# Side-chain chemistry at a nanobody interface with a MazF toxin

A surface that mixes greasy side chains with charges and exposed backbone poses a chemical problem: a binder must cover the hydrocarbon without leaving polar groups stripped of water and unpaired. The site studied here was such a surface, formed by strands, loops and a helix of the mRNA-degrading endonuclease toxin of an Actinomycetes MazEF toxin-antitoxin module. All structures and changes in binding were computed, and none was checked by experiment.

Target sequence: MTKFARGQVWRADVPFNDEPAAGKYRPVVVIGISKFGNDEDGVLLVVPVTSFGDGGSPRNGDVVIDDHSQAGLKGRSWARARRLWGLSPRALDAQKGSTGTVSPEVMSAILTEVEKLF

Starting nanobody: QVQLVESGGGLVQPGRSLRLSCAASGYIDIIIRSAWYRQAPGKQRELVASIGILGRTNYADSVKGRFTISRDNGKNTVYLQMNSLKPEDTAVYYCNVQPFDYWGQGTQVTVSS

Residues were numbered sequentially along each chain, not by an antibody scheme. Each mutation was made in the nanobody's current lead, initially the starting design, and was carried forward only where stated.

## 1. I30V

Binder Ile30, in the CDR1 loop, lay against target Arg6, Ile31 and Leu111. Our model estimated that I30V boosted binding, and this mutant became the current lead. Valine kept target Arg6 and Ile31 but traded Leu111 for Gly32 and Leu45. The shorter branched side chain probably let the loop settle against the strands, even though binder Asp29 lost its salt bridge to target Arg6.

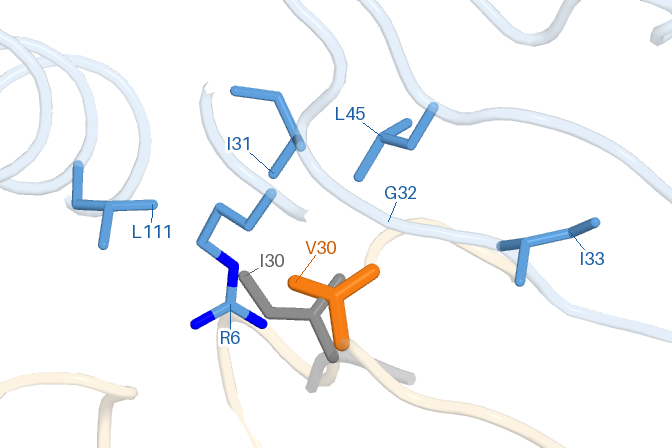
I30V near target Arg6, Ile31, Gly32, Leu45 and Leu111, with the old side chain gray, the new one orange and the target blue. These views use one predicted model apiece and draw its polar contacts as dashes; the text follows the consensus of the predictions, so the two can differ.

## 2. F100R

Binder Phe100, in CDR3, rested on target Ser34 and Val43. Introducing F100R sharply lowered the predicted affinity. Arginine left both for target Phe36, and binder Tyr27 lost its backbone hydrogen bond to target Lys35. A charged group was probably ill suited to this partly nonpolar spot.

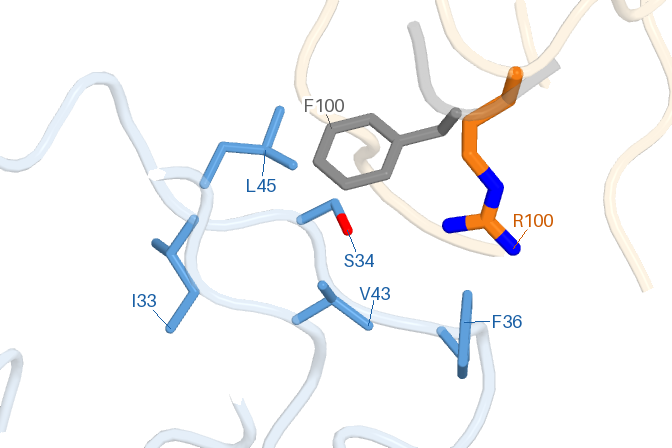
F100R with target Ser34, Phe36 and Val43.

## 3. P99V

Binder Pro99, in CDR3, nestled among target Leu45, Leu84 and Phe118. Versus the current lead, P99V was predicted to bind worse. Valine retained target Leu45 and Phe118 but missed Leu84. Proline's ring may have supplied both a snug shape and a backbone restraint.

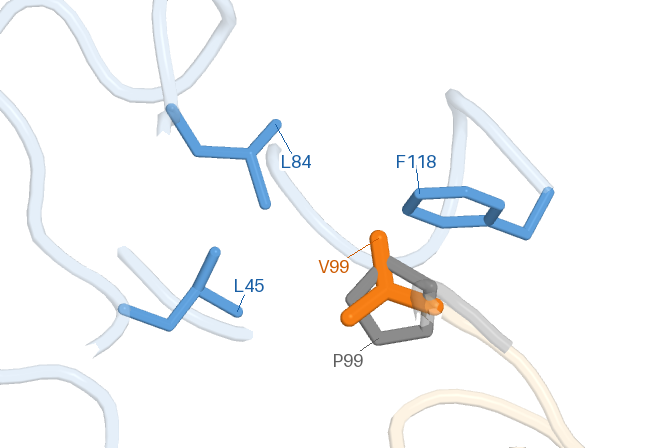
P99V beside target Leu45, Leu84 and Phe118.

## 4. L54Y

Binder Leu54, in CDR2, touched target Leu111, Thr112 and Glu115, and its backbone hydrogen-bonded to Glu115. The modelled interface of L54Y was about as good as that of the current lead, which stayed in place. Tyrosine kept only target Thr112. New packing by binder Ile32 and Phe100 may have offset the losses.

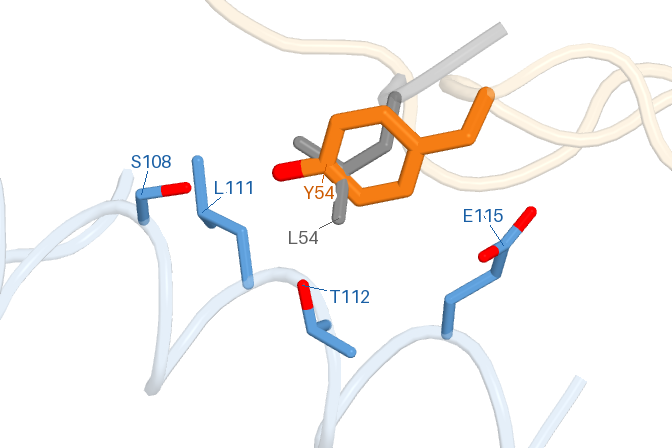
L54Y with target Leu111, Thr112 and Glu115.

## 5. I53L

Binder Ile53, in CDR2, met target Leu111 and made a backbone hydrogen bond to Glu115. Our model estimated that I53L diminished binding. Leucine preserved both interactions, so these contacts did not explain the result. Isoleucine's branch near the backbone may have helped shape the loop.

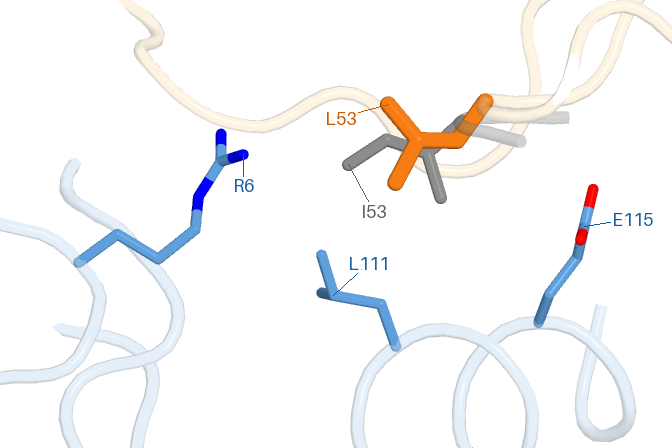
I53L near target Leu111 and Glu115.

## 6. F100Y

This mutation added a hydroxyl to binder Phe100, the ring covering target Ser34 and Val43. Introducing F100Y greatly reduced the computed affinity. Tyrosine kept target Ser34 and exchanged Val43 for Leu45. Its hydroxyl found no hydrogen-bond partner on the target, which suggested a cost for placing a polar atom among nonpolar groups.

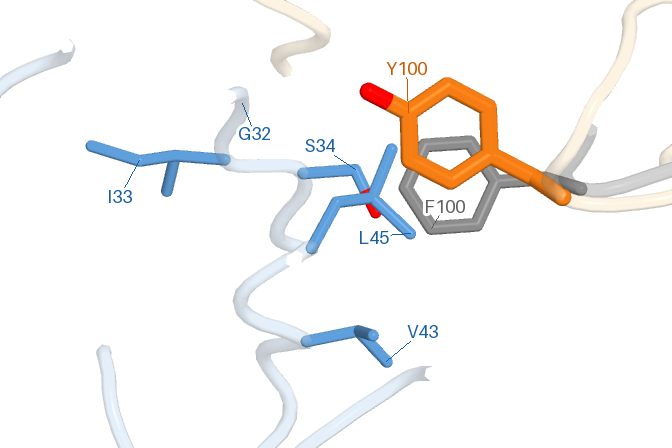
F100Y with target Ser34, Val43 and Leu45.

## 7. I53N

An amide replaced binder Ile53, which had lain against target Leu111. Versus the current lead, I53N was expected to bind more weakly. The backbone bond to target Glu115 survived, but the Leu111 contact went. Lost hydrophobic packing may have contributed, although leucine had kept that contact and also fallen short.

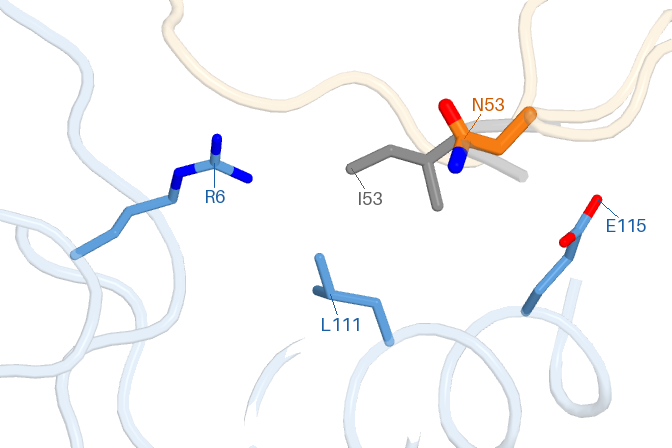
I53N beside target Leu111 and Glu115.

## 8. R33V

Binder Arg33, in CDR1, formed a salt bridge with target Glu115, leaned on Phe118 and hydrogen-bonded to that residue's backbone. The predicted interface of R33V was poorer than that of the current lead. Only the packing on target Phe118 remained. Valine lacked the reach and the donor groups for either polar interaction, the likely cause.

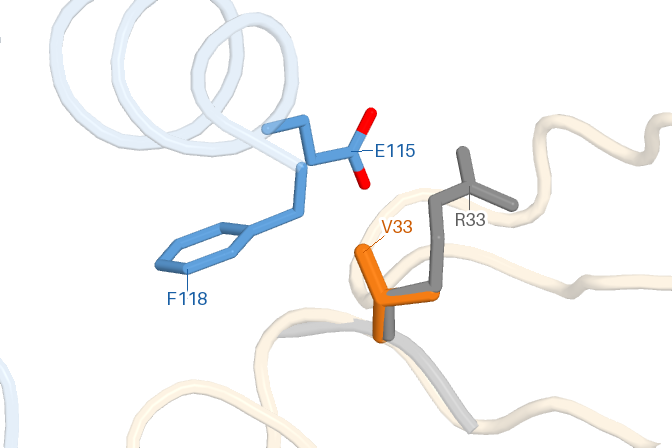
R33V with target Glu115 and Phe118.

## 9. R56D

Binder Arg56, in CDR2, only grazed target Glu115. Our model estimated that R56D weakened binding. Aspartate put a negative charge close to that glutamate, so a mild attraction probably became a repulsion. Charge can matter even where little surface is shared.

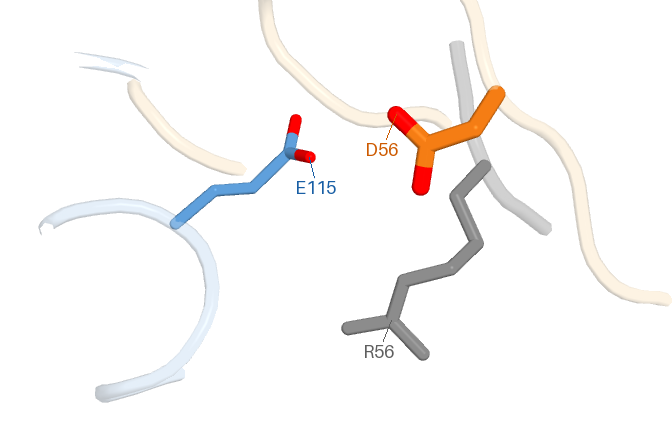
R56D near target Glu115.

## 10. I32L

Binder Ile32, in CDR1, fitted against target Val114, Glu115 and Phe118. Introducing I32L lowered the modelled affinity. Leucine held target Val114 and Phe118 but lost Glu115. Since the two side chains are isomers, shape probably mattered more than greasiness alone.

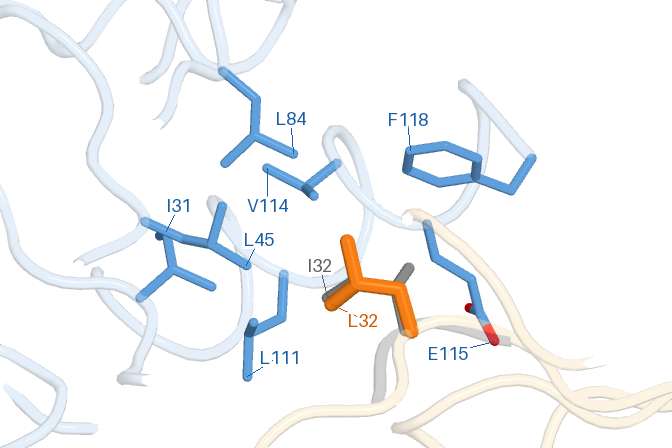
I32L among target Val114, Glu115 and Phe118.

## 11. Y102H

Binder Tyr102, in CDR3, hydrogen-bonded to target Ser34. Versus the current lead, Y102H was computed to bind less well. Histidine lost that bond and merely brushed target Phe36. The shorter side chain probably could not reach the serine.

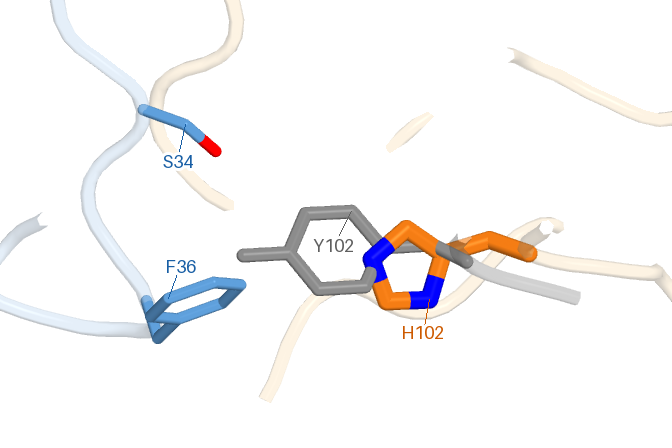
Y102H with target Ser34 and Phe36.

## 12. D29H

Binder Asp29, in CDR1, sat on target Gly32. Its backbone hydrogen-bonded to target Arg6, and both its backbone and side chain bonded to the backbone of target Ile33. The interface of D29H was predicted to be worse than the current lead's. Histidine lost these bonds and only skimmed target Ile33, Ser34 and Lys35, while binder Tyr27 lost its backbone pairing with Lys35. The ring seemed to disturb the loop's alignment along the strand.

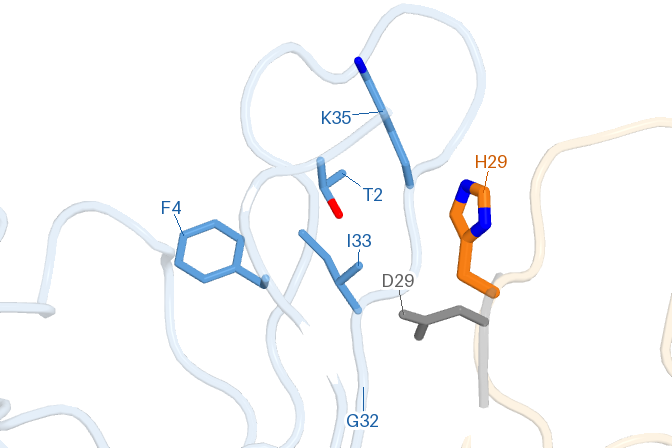
D29H near target Gly32, Ile33 and Lys35.

## 13. F100W

A larger ring system replaced binder Phe100 over target Ser34 and Val43. Our model estimated that F100W diminished binding. Tryptophan kept both contacts and added target Gly32, Ile33 and Leu45, but binder Ile28 and Ile53 lost packing. Its bulk may have shifted the nanobody. Its predicted penalty was milder than arginine's or tyrosine's, consistent with a preference for a nonpolar ring.

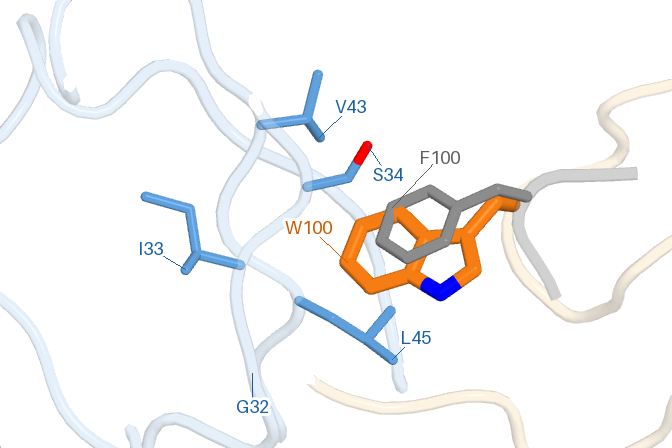
F100W with target Gly32, Ile33, Ser34, Val43 and Leu45.

## 14. I32W

Tryptophan replaced binder Ile32 where it met target Val114, Glu115 and Phe118. Introducing I32W cut the predicted affinity steeply. The mutant could not be placed reliably on the target, so no new contacts could be assigned. A space that disfavored even leucine was plausibly too tight for an indole.

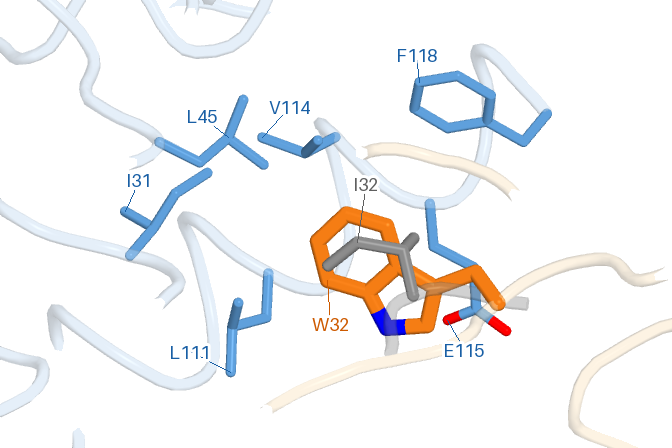
I32W near target Val114, Glu115 and Phe118.

## 15. D29E

This mutation lengthened binder Asp29, which bonded to target Arg6 and Ile33, by one methylene. Versus the current lead, D29E was predicted to bind far worse. Glutamate made only glancing contact with target Ile33 and Ser34. As with histidine, the hydrogen bonds vanished, including that between binder Tyr27 and target Lys35. Keeping the charge was not enough, so aspartate's short reach probably mattered.

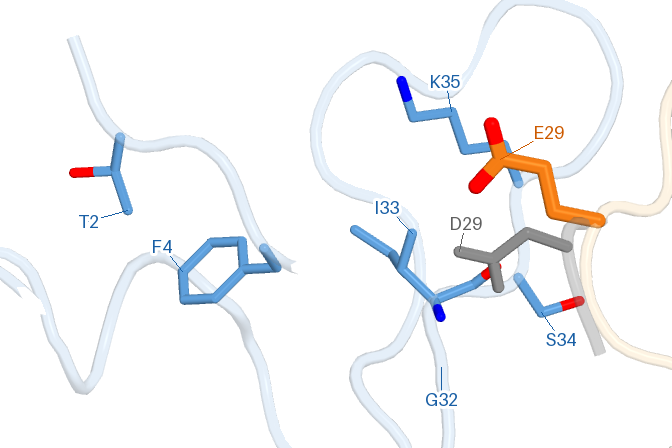
D29E with target Gly32, Ile33, Ser34 and Lys35.

## 16. P99N

Asparagine replaced binder Pro99 amid target Leu45, Leu84 and Phe118. The computed interface of P99N was inferior to that of the current lead. Like valine, asparagine missed target Leu84, and binder Gln98 also came off Phe118. With a polar and a nonpolar replacement both disfavored, the proline ring itself seemed important.

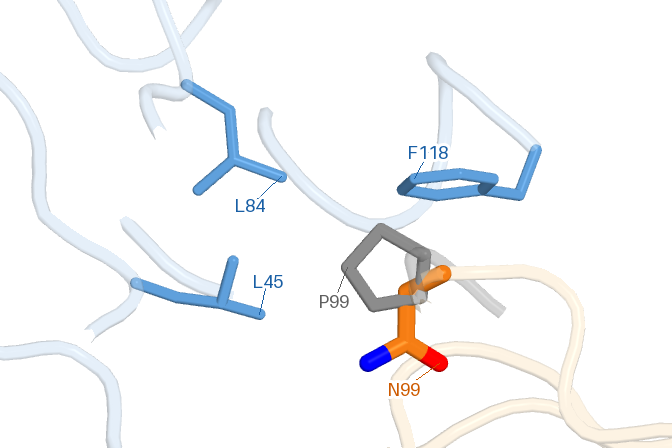
P99N beside target Leu45, Leu84 and Phe118.

## 17. L54M

Methionine replaced binder Leu54, which lay along target Leu111, Thr112 and Glu115. Our model estimated that L54M strengthened binding, and it became the current lead, carrying I30V with it. Methionine gave up target Thr112 but, unlike tyrosine, kept Leu111, Glu115 and the backbone hydrogen bond. Its flexible chain may have fitted the helix more easily. The contacts alone did not explain the gain, since others were also lost, including binder Arg33's salt bridge and Pro99's contact with target Leu84.

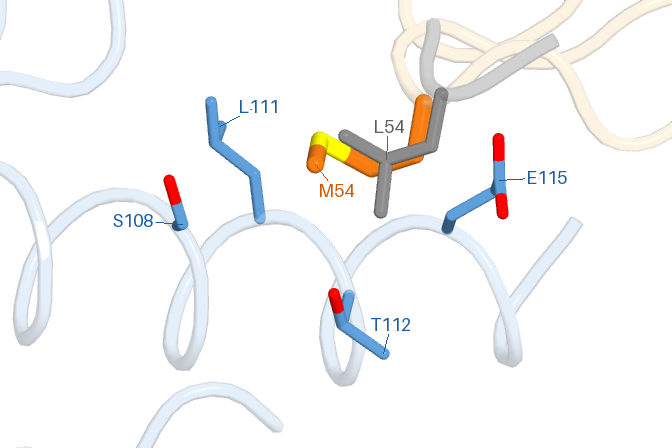
L54M with target Leu111, Thr112 and Glu115.

## 18. G52K

Binder Gly52, in CDR2, scarcely reached target Glu115. Introducing G52K raised the predicted affinity, and this mutant became the current lead. Lysine lay against target Glu115 and hydrogen-bonded to its backbone. Binder Val30 regained target Ile31 and Pro99 regained Leu84, while Ile53 lost its backbone bond to Glu115. The long, positive side chain probably filled unused space beside an acidic residue.

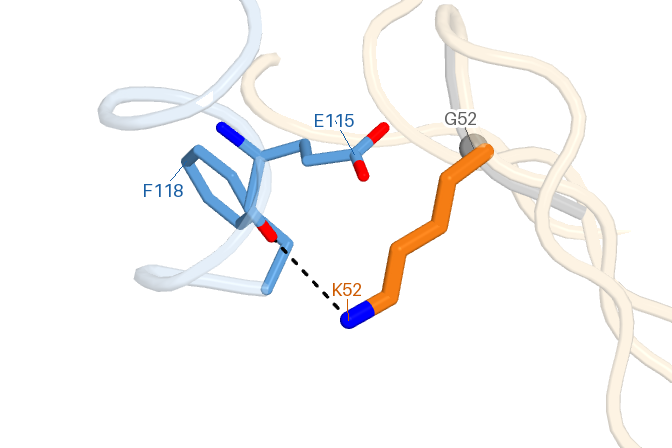
G52K near target Glu115 and Phe118.

## 19. I53Y

Binder Ile53 now touched only target Leu111. Versus the current lead, I53Y was expected to bind worse. Tyrosine kept that contact and restored the backbone bond to target Glu115, but several CDR1 contacts rearranged. The contacts gave no clear cause, though none of the replacements tried here shared isoleucine's branching next to the backbone.

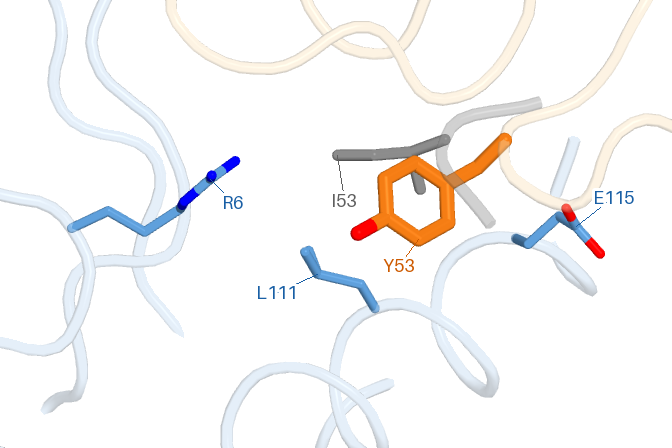
I53Y with target Leu111 and Glu115.

## The overall best design

The best design was mutant 18, combining I30V, G52K and L54M. It was predicted to bind far better than the starting nanobody, with a confidently modelled interface in which binder Arg56 formed a salt bridge with target Glu115.

Final sequence: QVQLVESGGGLVQPGRSLRLSCAASGYIDVIIRSAWYRQAPGKQRELVASIKIMGRTNYADSVKGRFTISRDNGKNTVYLQMNSLKPEDTAVYYCNVQPFDYWGQGTQVTVSS

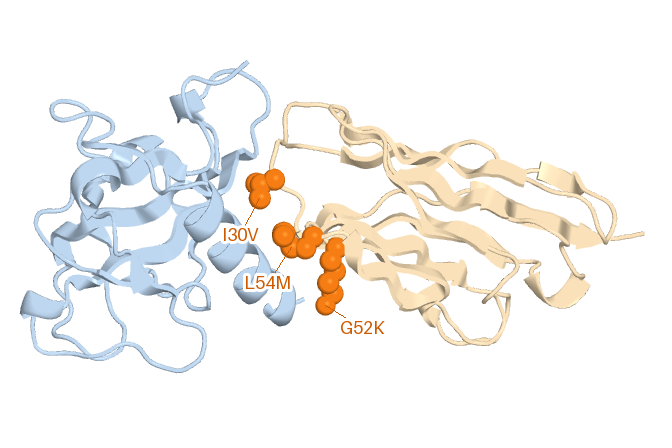
The whole final complex, with the target pale blue, the binder pale orange and the side chains that differ from the start as orange spheres.

## What this target wants from a binder

Along target Gly32 to Lys35, the predictions favored close backbone pairing through binder Tyr27 and Asp29, with a short aspartate at 29, a compact valine at 30 and Tyr102 reaching target Ser34. On the nonpolar surface of target Val43, Leu45, Leu84, Val114 and Phe118, they favored closely fitted hydrocarbon from binder Ile32, Pro99 and Phe100. At the helix, they favored binder Ile53 and a flexible Met54 against target Leu111, and the long, positive side chains of binder Arg33, Lys52 and Arg56 around target Glu115 and Phe118.

The predictions argued against a charge or hydroxyl at binder position 100, extra bulk at 32, a longer side chain at 29, loss of the proline at 99, and an acid facing target Glu115. Even swaps between isomers were disfavored at binder positions 32 and 53, and touching more target residues did not by itself improve predicted binding.